Designing a minibinder for 2-oxo-4-hydroxy-4-carboxy-5-ureidoimidazoline decarboxylase

Target sequence: MTRLTLDRVNDLGGEEFVRRFGSLYEHSPWVAEAAEKERPFGSLGEMSAAFSRAVREASPEKQVALVRAHPDLAGKAALAGELTEESAREQSSAGLDRLSPEEFETFTQVNREYREKFDIPMVVAVRDHTKESIIAQAKARLGNTREQELETALGEIDKIARIRLADLVEAGEEK

Starting binder sequence: SSLEEEVELVMSQFKNFSRDELEEILDAAIKTIEKNAGKKISPQRRFRFRVIYLALKRKLKEQ

Here is the predicted structure of the unmutated complex.
């Protein structure tokens, strides 16, 4: 399927905009609802910023719900094939579908400890990570306060959304 | 990777799961496959579903 041009994005009806972009942020179409009000977008970067701003200006409760909508890395959802195609590709790029039994136990323990401390799943934009760097990041992030970790998680979610958006909308090279 | 190699890898990830846990995961996997019936899915995702299903069935058979 061909990516939309930015001009086409700016010309969509509000309902169609949300239908196409409402899932960029996991189960959180309200982000797209807020972002569409900032049209027209002059660049893909402006569009991404509008989505991120909508999240940052939302209540802490909405922010936490957004984070909680994400699956665990290498968790039961992955084992059952429940991940979206995008999430499955993302986790596979970091080798999370090829864990040894010992590595799997390590990820299981990390997910458990993280959820016990923060009551959210650990979110990582895995594009530039290895299994080892994800574990190292998780251990470092266990040292954060709950407030620091919410900010970190939202940053990772923005990275995920930006990658997904680039698959849907052309980066426009017009002057 | 061959189908058998992938099935063996996934079975190893289930090494420490109880029968009840494996049955839960299999039920979830079947529901996911059914939700995607008739949808256009990538060859890679179709292969992944096949690997997961076979690994779970074989692991439960060993139990």
């Amino acid at each position: 399927m061909t990516r939309l041009t930015l001009d086409r994005v700016n010309d969509l009806g509000g309902e169609e905009f949300v239908r196409r972009f409402g899932s960029l942020y996991e189960h959180s179409p309200w982000v797209a609802e807020a972002a569409e009000k900032e049209r027209p977008f002059g660049s893909l970067g402006e569009m991404s910023a509008a989505f991120s701003r909508a999240v940052r200006e939302a209540s802490p409760e909405k922010q936490v719900a957004l984070v909680r909508a994400h699956p665990d890395l290498a968790g039961k959802a992955a084992l059952a094939g429940e991940l979206t195609e995008e999430s499955a590709r993302e986790q596979s790029s970091a080798g999370l579908d090829r864990l040894s039994p010992e590595e799997f136990e390590t990820f299981t323990q990390v997910n458990r400890e993280y959820r016990e401390k923060f009551d959210i799943p650990m979110v990582v934009a895995v594009r530039d990570h290895t299994k080892e760097s994800i574990i190292a990041q998780a251990k470092a992030r266990l040292g954060n306060t709950r407030e620091q970790e919410l900010e970190t998680a939202l940053g990772e979610i923005d990275k995920i959304a930006r990658i997904r958006l680039a698959d849907l909308v052309e980066a426009g090279e017009e002057k | 990777s061959s189908l058998e190699e992938e099935v063996e890898l996934v079975m190893s990830q289930f090494k420490n799961f109880s029968r009840d846990e494996l049955e839960e995961i299999l039920d979830a996997a079947i529901k996911t496959i059914e939700k995607n019936a008739g949808k256009k899915i990538s060859p890679q995702r179709r292969f992944r579903f096949r690997v997961i299903y076979l690994a779970l069935k074989r692991k439960l058979k060993e139990q």

All structures and binding outcomes described here are computer predictions, not measurements.

Q: In round 1, is the binder variant F14→Y + I25→F + R45→F predicted to bind more or less avidly than the starting design?

A: Less avidly. In the starting binder, F14 on helix 1 touches target L79, and I25 on helix 2 touches target L79 and A80. On helix 3, R45 hydrogen-bonds to the backbone of target L83 and rests against target E85. A phenylalanine side chain cannot make that bond, which may matter, but the variant cannot be placed reliably on the target. The starting design remains the current lead.

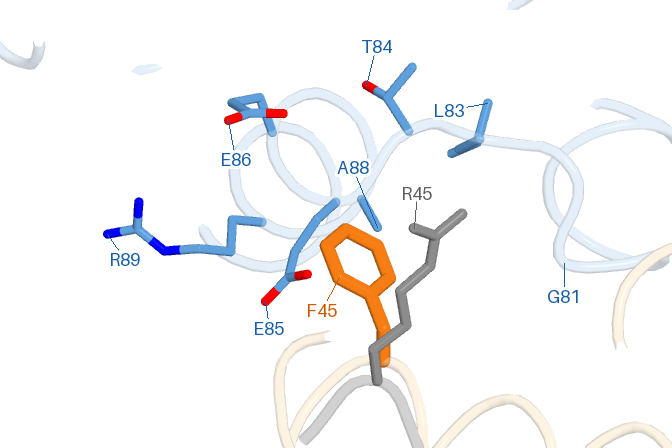
R45→F overlaid on the starting pose near target L83, T84 and E85, with the old side chain gray, the new one orange and target residues blue. Each close-up shows one of several predicted models, with close polar atoms joined by dashes; some don't hold up in repeat predictions, and the text doesn't count them.

Q: What verdict would you expect on binding for round 2, T32→F + I41→T + R45→M?

A: Unfavourable; predicted binding goes down. In the current lead, binder T32 lies against target E82, while loop residue I41 only grazes target E85. Methionine gives up the hydrogen-bonding group of binder R45, and phenylalanine brings a nonpolar ring close to an acid. Either could hurt, but the binding geometry is too uncertain to tell.

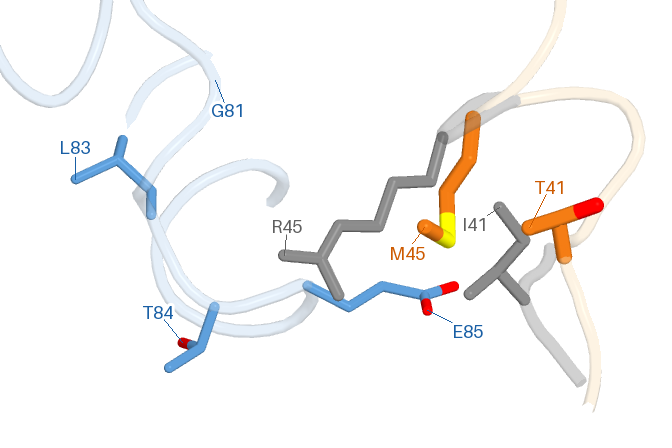
R45→M + I41→T overlaid on the starting pose, beside target L83, T84 and E85.

Q: Is the round 3 variant, E6→R + A29→L + I52→H, predicted to bind less well than the current lead?

A: Yes, less well. Binder E6 forms a salt bridge with target R98, which arginine cannot reproduce. Binder A29 and I52 both touch target A80, and I52 also reaches target L79. Extra bulk or polarity may suit this small nonpolar patch poorly, though there is no dependable model of the new complex to confirm it.

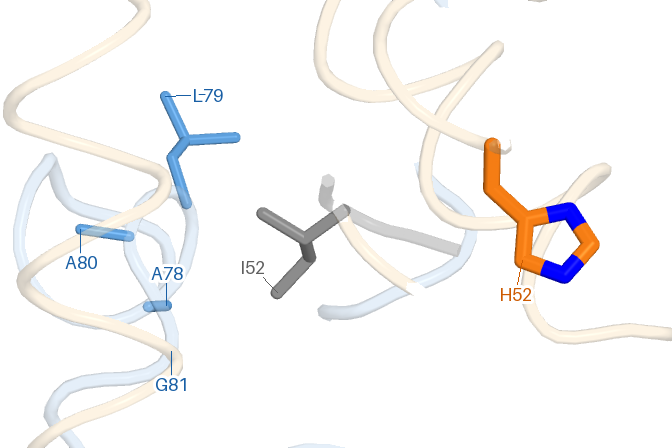
I52→H superimposed on the starting pose, near target L79, A80 and G81.

Q: In round 4, does E6→L + T32→Y + R48→M improve on the current lead's predicted binding?

A: No, it's a step backward. Leucine removes the charge that pairs with target R98, tyrosine adds bulk beside target E82, and methionine replaces an arginine that just brushes target A78 and D97. The variant's placement is uncertain, so the loss cannot be traced to one edit.

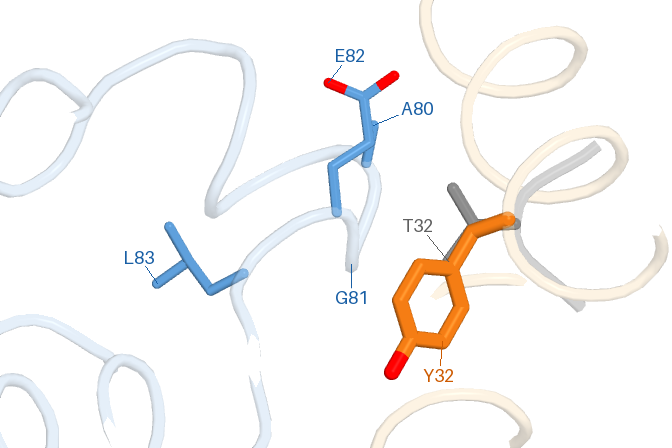
T32→Y superimposed on the starting pose, beside target G81, E82 and L83.

Q: Give a verdict on round 5, F14→Y + I25→F + A29→N: tighter, looser or the same predicted binding?

A: Tighter. Binder Y14 keeps the contact with target L79 and adds a hydrogen bond to its backbone. The larger F25 covers target K76 as well as L79 and A80, and N29 hydrogen-bonds to the backbone of target A80. Elsewhere, binder A28 meets target E82 and binder R48 bonds to the backbone of target D97, while the losses include the salt bridge from binder E6 to target R98.

F14→Y and I25→F also appear in round 1, so the different result points to adding N29, keeping R45, or both. All three edits carry forward in the current lead.

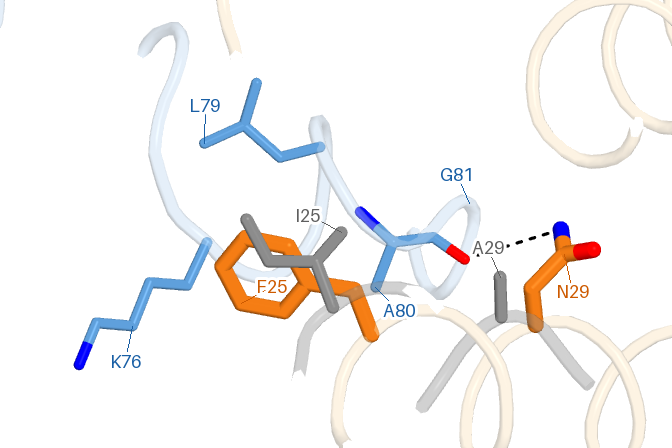
I25→F + A29→N with target K76, L79, A80 and G81.

Q: Can you tell whether the round 6 variant, A28→G + I41→R + S42→H + F49→H, is modelled to bind more or less avidly than the current lead?

A: Far less avidly. Glycine removes the methyl group that touches target E82 and may loosen helix 2. Binder S42, which hydrogen-bonds to target E85, is also replaced, whereas I41 and F49 have little contact to lose. No trustworthy arrangement of the complex emerges, so the cause stays open.

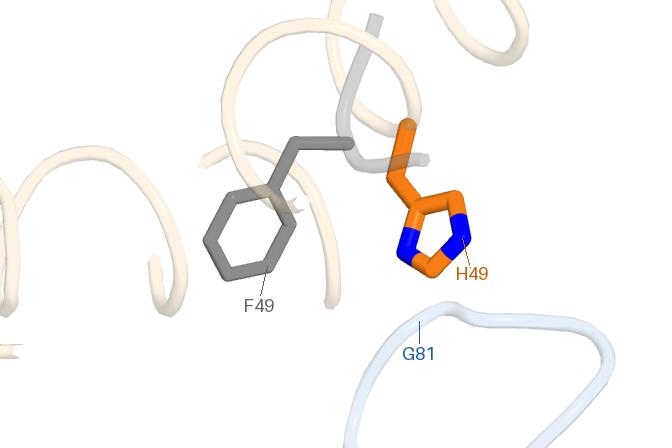
F49→H overlaid on the current lead's pose, beside target G81.

Q: How would you judge the effect on predicted binding of round 7, T32→Y + R45→L + I52→L?

A: Very unfavourable; predicted binding drops sharply. In the current lead, T32 only skims target G81 and E82, and I52 rests on target A80. As in rounds 1 and 2, binder position 45 receives a side chain unable to donate a hydrogen bond to the backbone of target L83. The pattern is suggestive, but each case includes other edits and none yields a reliable structure.

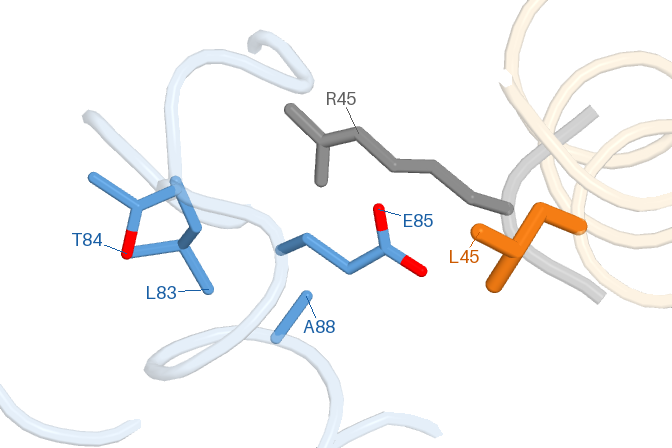
R45→L overlaid on the current lead's pose, near target L83, T84, E85 and A88.

Q: In round 8, is the Q13→Y + R45→Y variant expected to bind less well than the current lead?

A: No, it is predicted to bind far better. Binder Y13 retains glutamine's bond to the backbone of target L99 and its contact with target F104, and now also presses against target L79 and L99. Binder Y45 hydrogen-bonds to the target backbone at L83 and E85 and lies along T84, E85 and A88. Nearby, binder T32 gains a bond to the backbone of target G81, and binder N29 now bonds to target A80 backbone to backbone.

Tyrosine probably suits these sites because it adds a broad ring while still offering a hydrogen bond. The two edits' shares cannot be separated here, and both join the current lead.

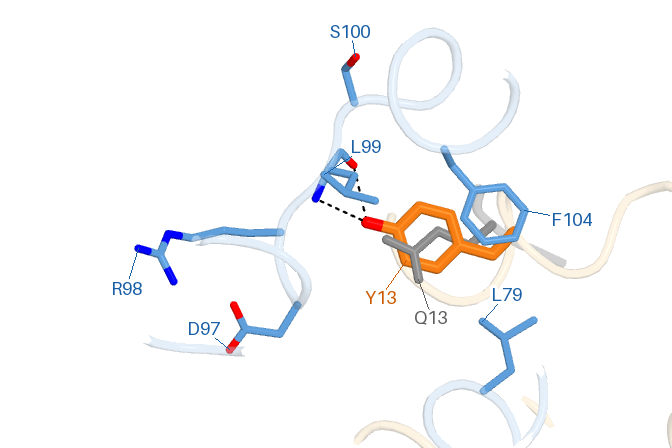
Q13→Y among target L79, L99 and F104.

Q: Is round 9, L9→I + F25→L + A28→K + K31→R, an improvement in predicted binding?

A: No, it's a large step backward. Binder I9 loses leucine's contact with target R98, and L25 reaches only target A80, giving up K76 and L79. Binder K28 touches target A80 and E82, while position 31 makes no lasting contact either way. Lost packing at positions 9 and 25 is the likeliest explanation.

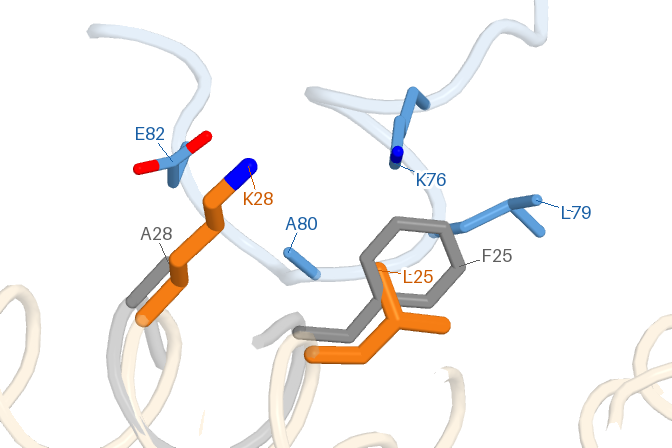
F25→L + A28→K with target K76, L79, A80 and E82.

Q: What is your call on round 10, Y13→Q + F25→L + N29→L + Y45→F: tighter, looser or the same predicted binding?

A: Much looser. The binder loses the rings at 13 and 25 that touch target L79, along with the hydroxyl at 45 that can bond to the target backbone. Position 29 also turns nonpolar beside target A80. The variant has no well-defined placement, so these possible costs cannot be ranked.

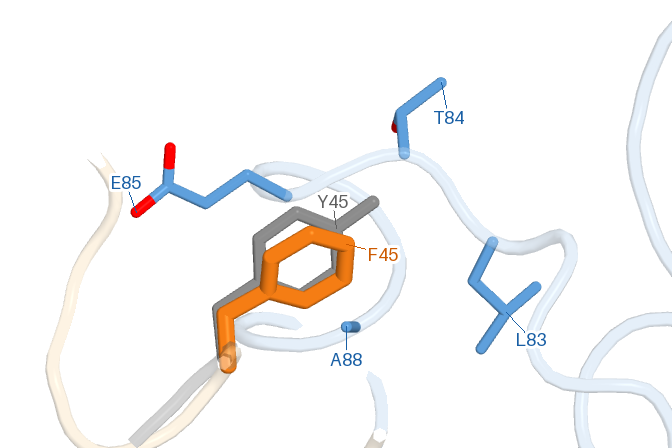
Y45→F superimposed on the current lead's pose, near target L83, T84, E85 and A88.

Q: Would you expect the round 11 variant, L9→I + Y13→R + F25→L + L60→I, to bind more or less avidly than the current lead?

A: Far less avidly, by prediction. Binder R13 still touches target L79 and F104 and bonds to the target backbone at D97 and L99, but no longer nestles against L99. Binder I9 loses target R98, L25 again reaches only target A80, and position 60 has no steady contact. The added hydrogen bonding apparently cannot make up for the lost packing.

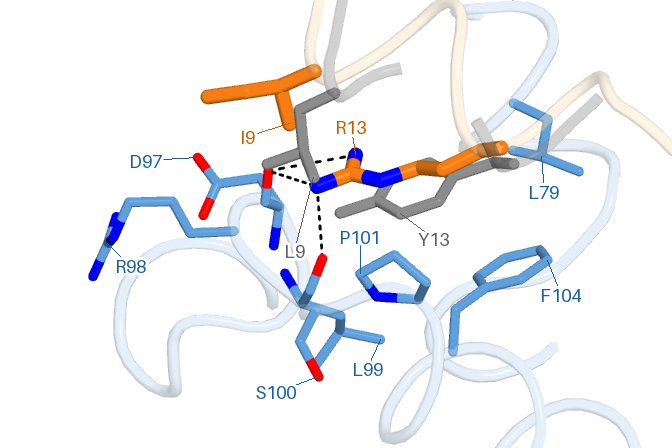
Y13→R + L9→I with target L79, D97, R98, L99 and F104.

Q: What verdict on predicted binding would you give round 12, L9→R + R19→K?

A: Neutral; predicted binding is about flat. Binder R9 lies against target R98 as leucine does, suggesting that its long side chain can supply the contact despite the like charges. Position 19 stays out of the interface. A salt bridge appears between binder R48 and target D97 without an evident overall benefit, and the current lead is unchanged.

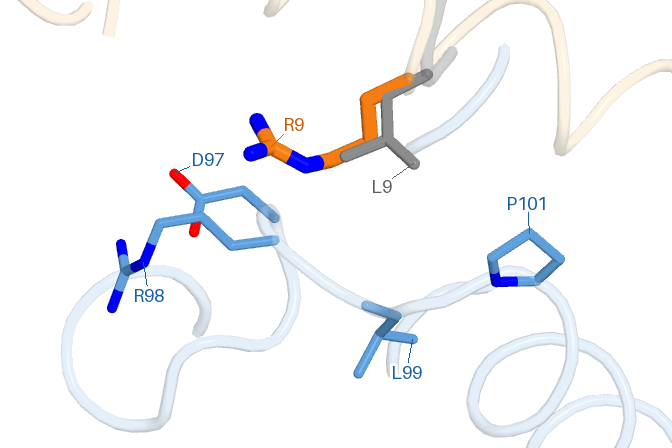
L9→R beside target D97, R98 and L99.

Q: Is the round 13 variant, Y13→F + A28→G + N29→E + S42→E, computed to bind less well than the current lead?

A: Yes, far less well. Phenylalanine lacks the hydroxyl for bonding to the backbone of target L99, and glycine has no side chain to offer target E82. The new glutamates replace hydrogen-bonding partners of target A80 and E85 and might be repelled by this acidic stretch. With no reliable complex to inspect, these remain hypotheses.

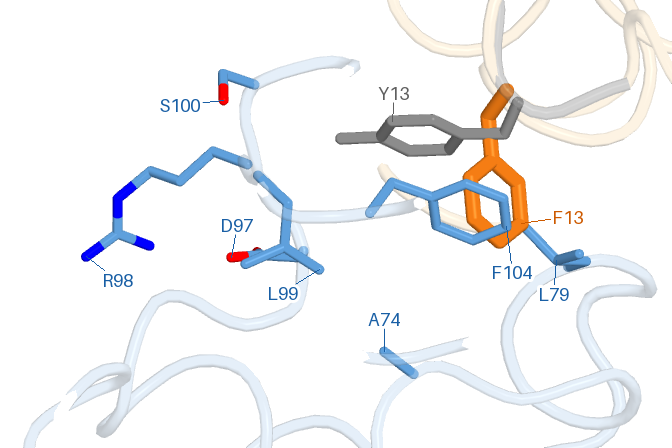
Y13→F overlaid on the current lead's pose, among target L79, L99 and F104.

Q: In round 14, does Y13→R + D27→S + K59→A improve predicted binding?

A: No, it's a step backward. Binder R13 keeps the backbone bond to target L99 and touches target L79 and F104, but lacks tyrosine's packing against L99. Binder R48 also stops resting on target D97. Since positions 27 and 59 make no steady target contact, Y13→R is the main suspect.

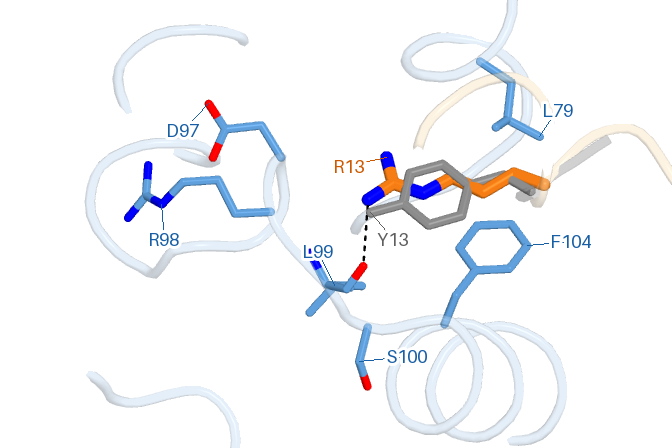
Y13→R with target L79, D97, L99 and F104.

Q: Give a verdict on round 15, L9→I + Y13→R: tighter, looser or the same predicted binding?

A: Much looser. Binder R13 makes the same contacts as in round 14, while I9 leaves target R98 and only grazes target L99. The larger drop suggests that isoleucine carries its own cost, perhaps because branching close to the backbone limits its reach. Rounds 9 and 11 fit that reading.

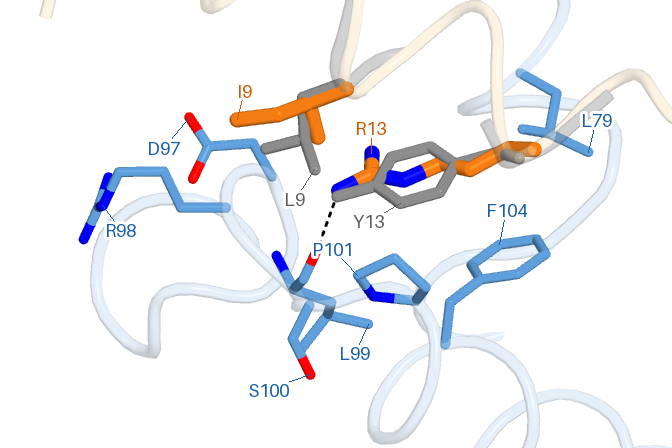
Y13→R + L9→I near target L79, R98, L99 and F104.

Q: In round 16, is L9→R + V10→M + F49→L + K59→S predicted to bind more or less avidly than the current lead?

A: More avidly. Binder M10 reaches target L79 and binder L49 settles against target G81, where neither V10 nor F49 holds a steady contact. Binder R9 stays on target R98, S59 is outside the interface, and R48 forms a salt bridge with target D97. R9 and that bridge also occur in the neutral round 12, so the new nonpolar contacts at 10 and 49 are the more plausible source of the gain. All four edits enter the current lead.

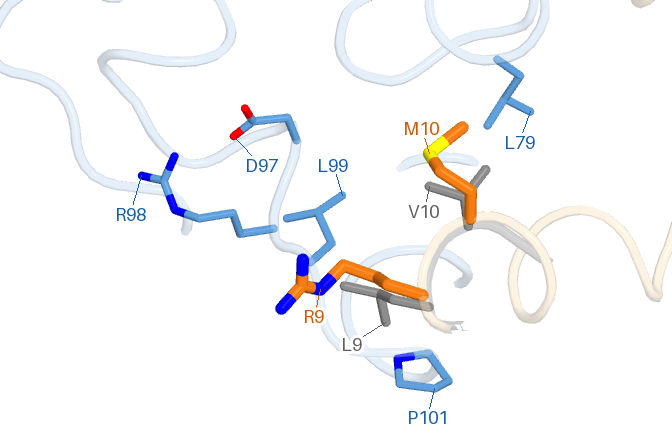
L9→R + V10→M with target L79, D97, R98 and L99.

Q: How would you rate round 17, R9→Y + A28→R, for predicted binding?

A: Unfavourable; predicted binding goes down. Binder Y9 keeps contact with target R98 and adds a bond to the backbone of target L99. Binder R28 touches target A80 and forms a salt bridge with target E82, which binder T32 now touches too. Binder Y13 does lose its packing against target L99, but the contacts do not clearly explain the decline. Neither edit is kept.

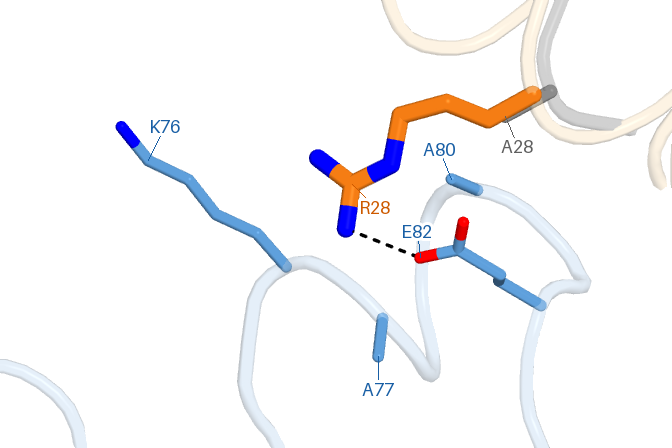
A28→R beside target K76, A80 and E82.

The best design comes from round 16 and also carries the edits of rounds 5 and 8. Its interface is modelled with confidence, and it is predicted to bind far better than the starting design.

Final binder sequence: SSLEEEVERMMSYYKNFSRDELEEFLDANIKTIEKNAGKKISPQYRFRLRVIYLALKRSLKEQ

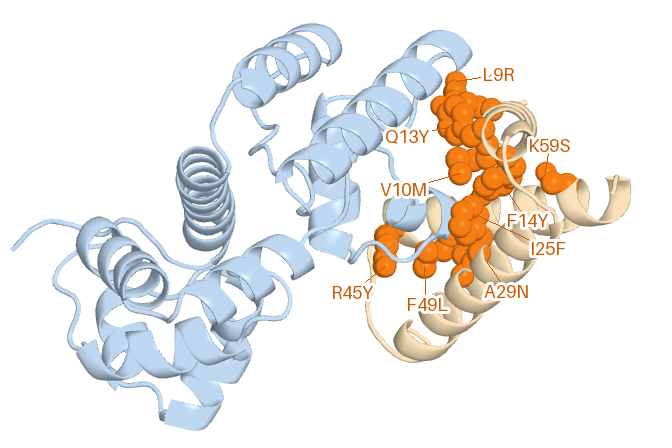
The whole final complex, with the target pale blue, the binder pale orange and side chains that differ from the start shown as orange spheres.

The predictions favour a binder that surrounds target L79 with nonpolar surface and hydrogen-bonds to the exposed backbone nearby. Binder M10, Y13, Y14, F17 and F25 supply that surface, with F25 extending to target K76 and A80. Tyrosine is favoured at binder positions 13, 14 and 45, where it combines packing with bonds to the target backbone at L99, L79 and L83, respectively.

Along target A80 to E85, the favoured binder has small or polar residues in A28, N29, T32 and S42, with aliphatic L49 and I52 against target G81. Salt bridges link binder E21 to target K76 and binder R48 to target D97. At binder position 9, either leucine or arginine maintains contact with target R98.

The predictions argue against isoleucine at binder position 9, arginine at 13, leucine at 25 and purely nonpolar side chains at 45, and more tentatively against glycine or long basic side chains at 28. All these preferences are inferred from edits made in combination, and an extra hydrogen bond or salt bridge is no guarantee of tighter predicted binding.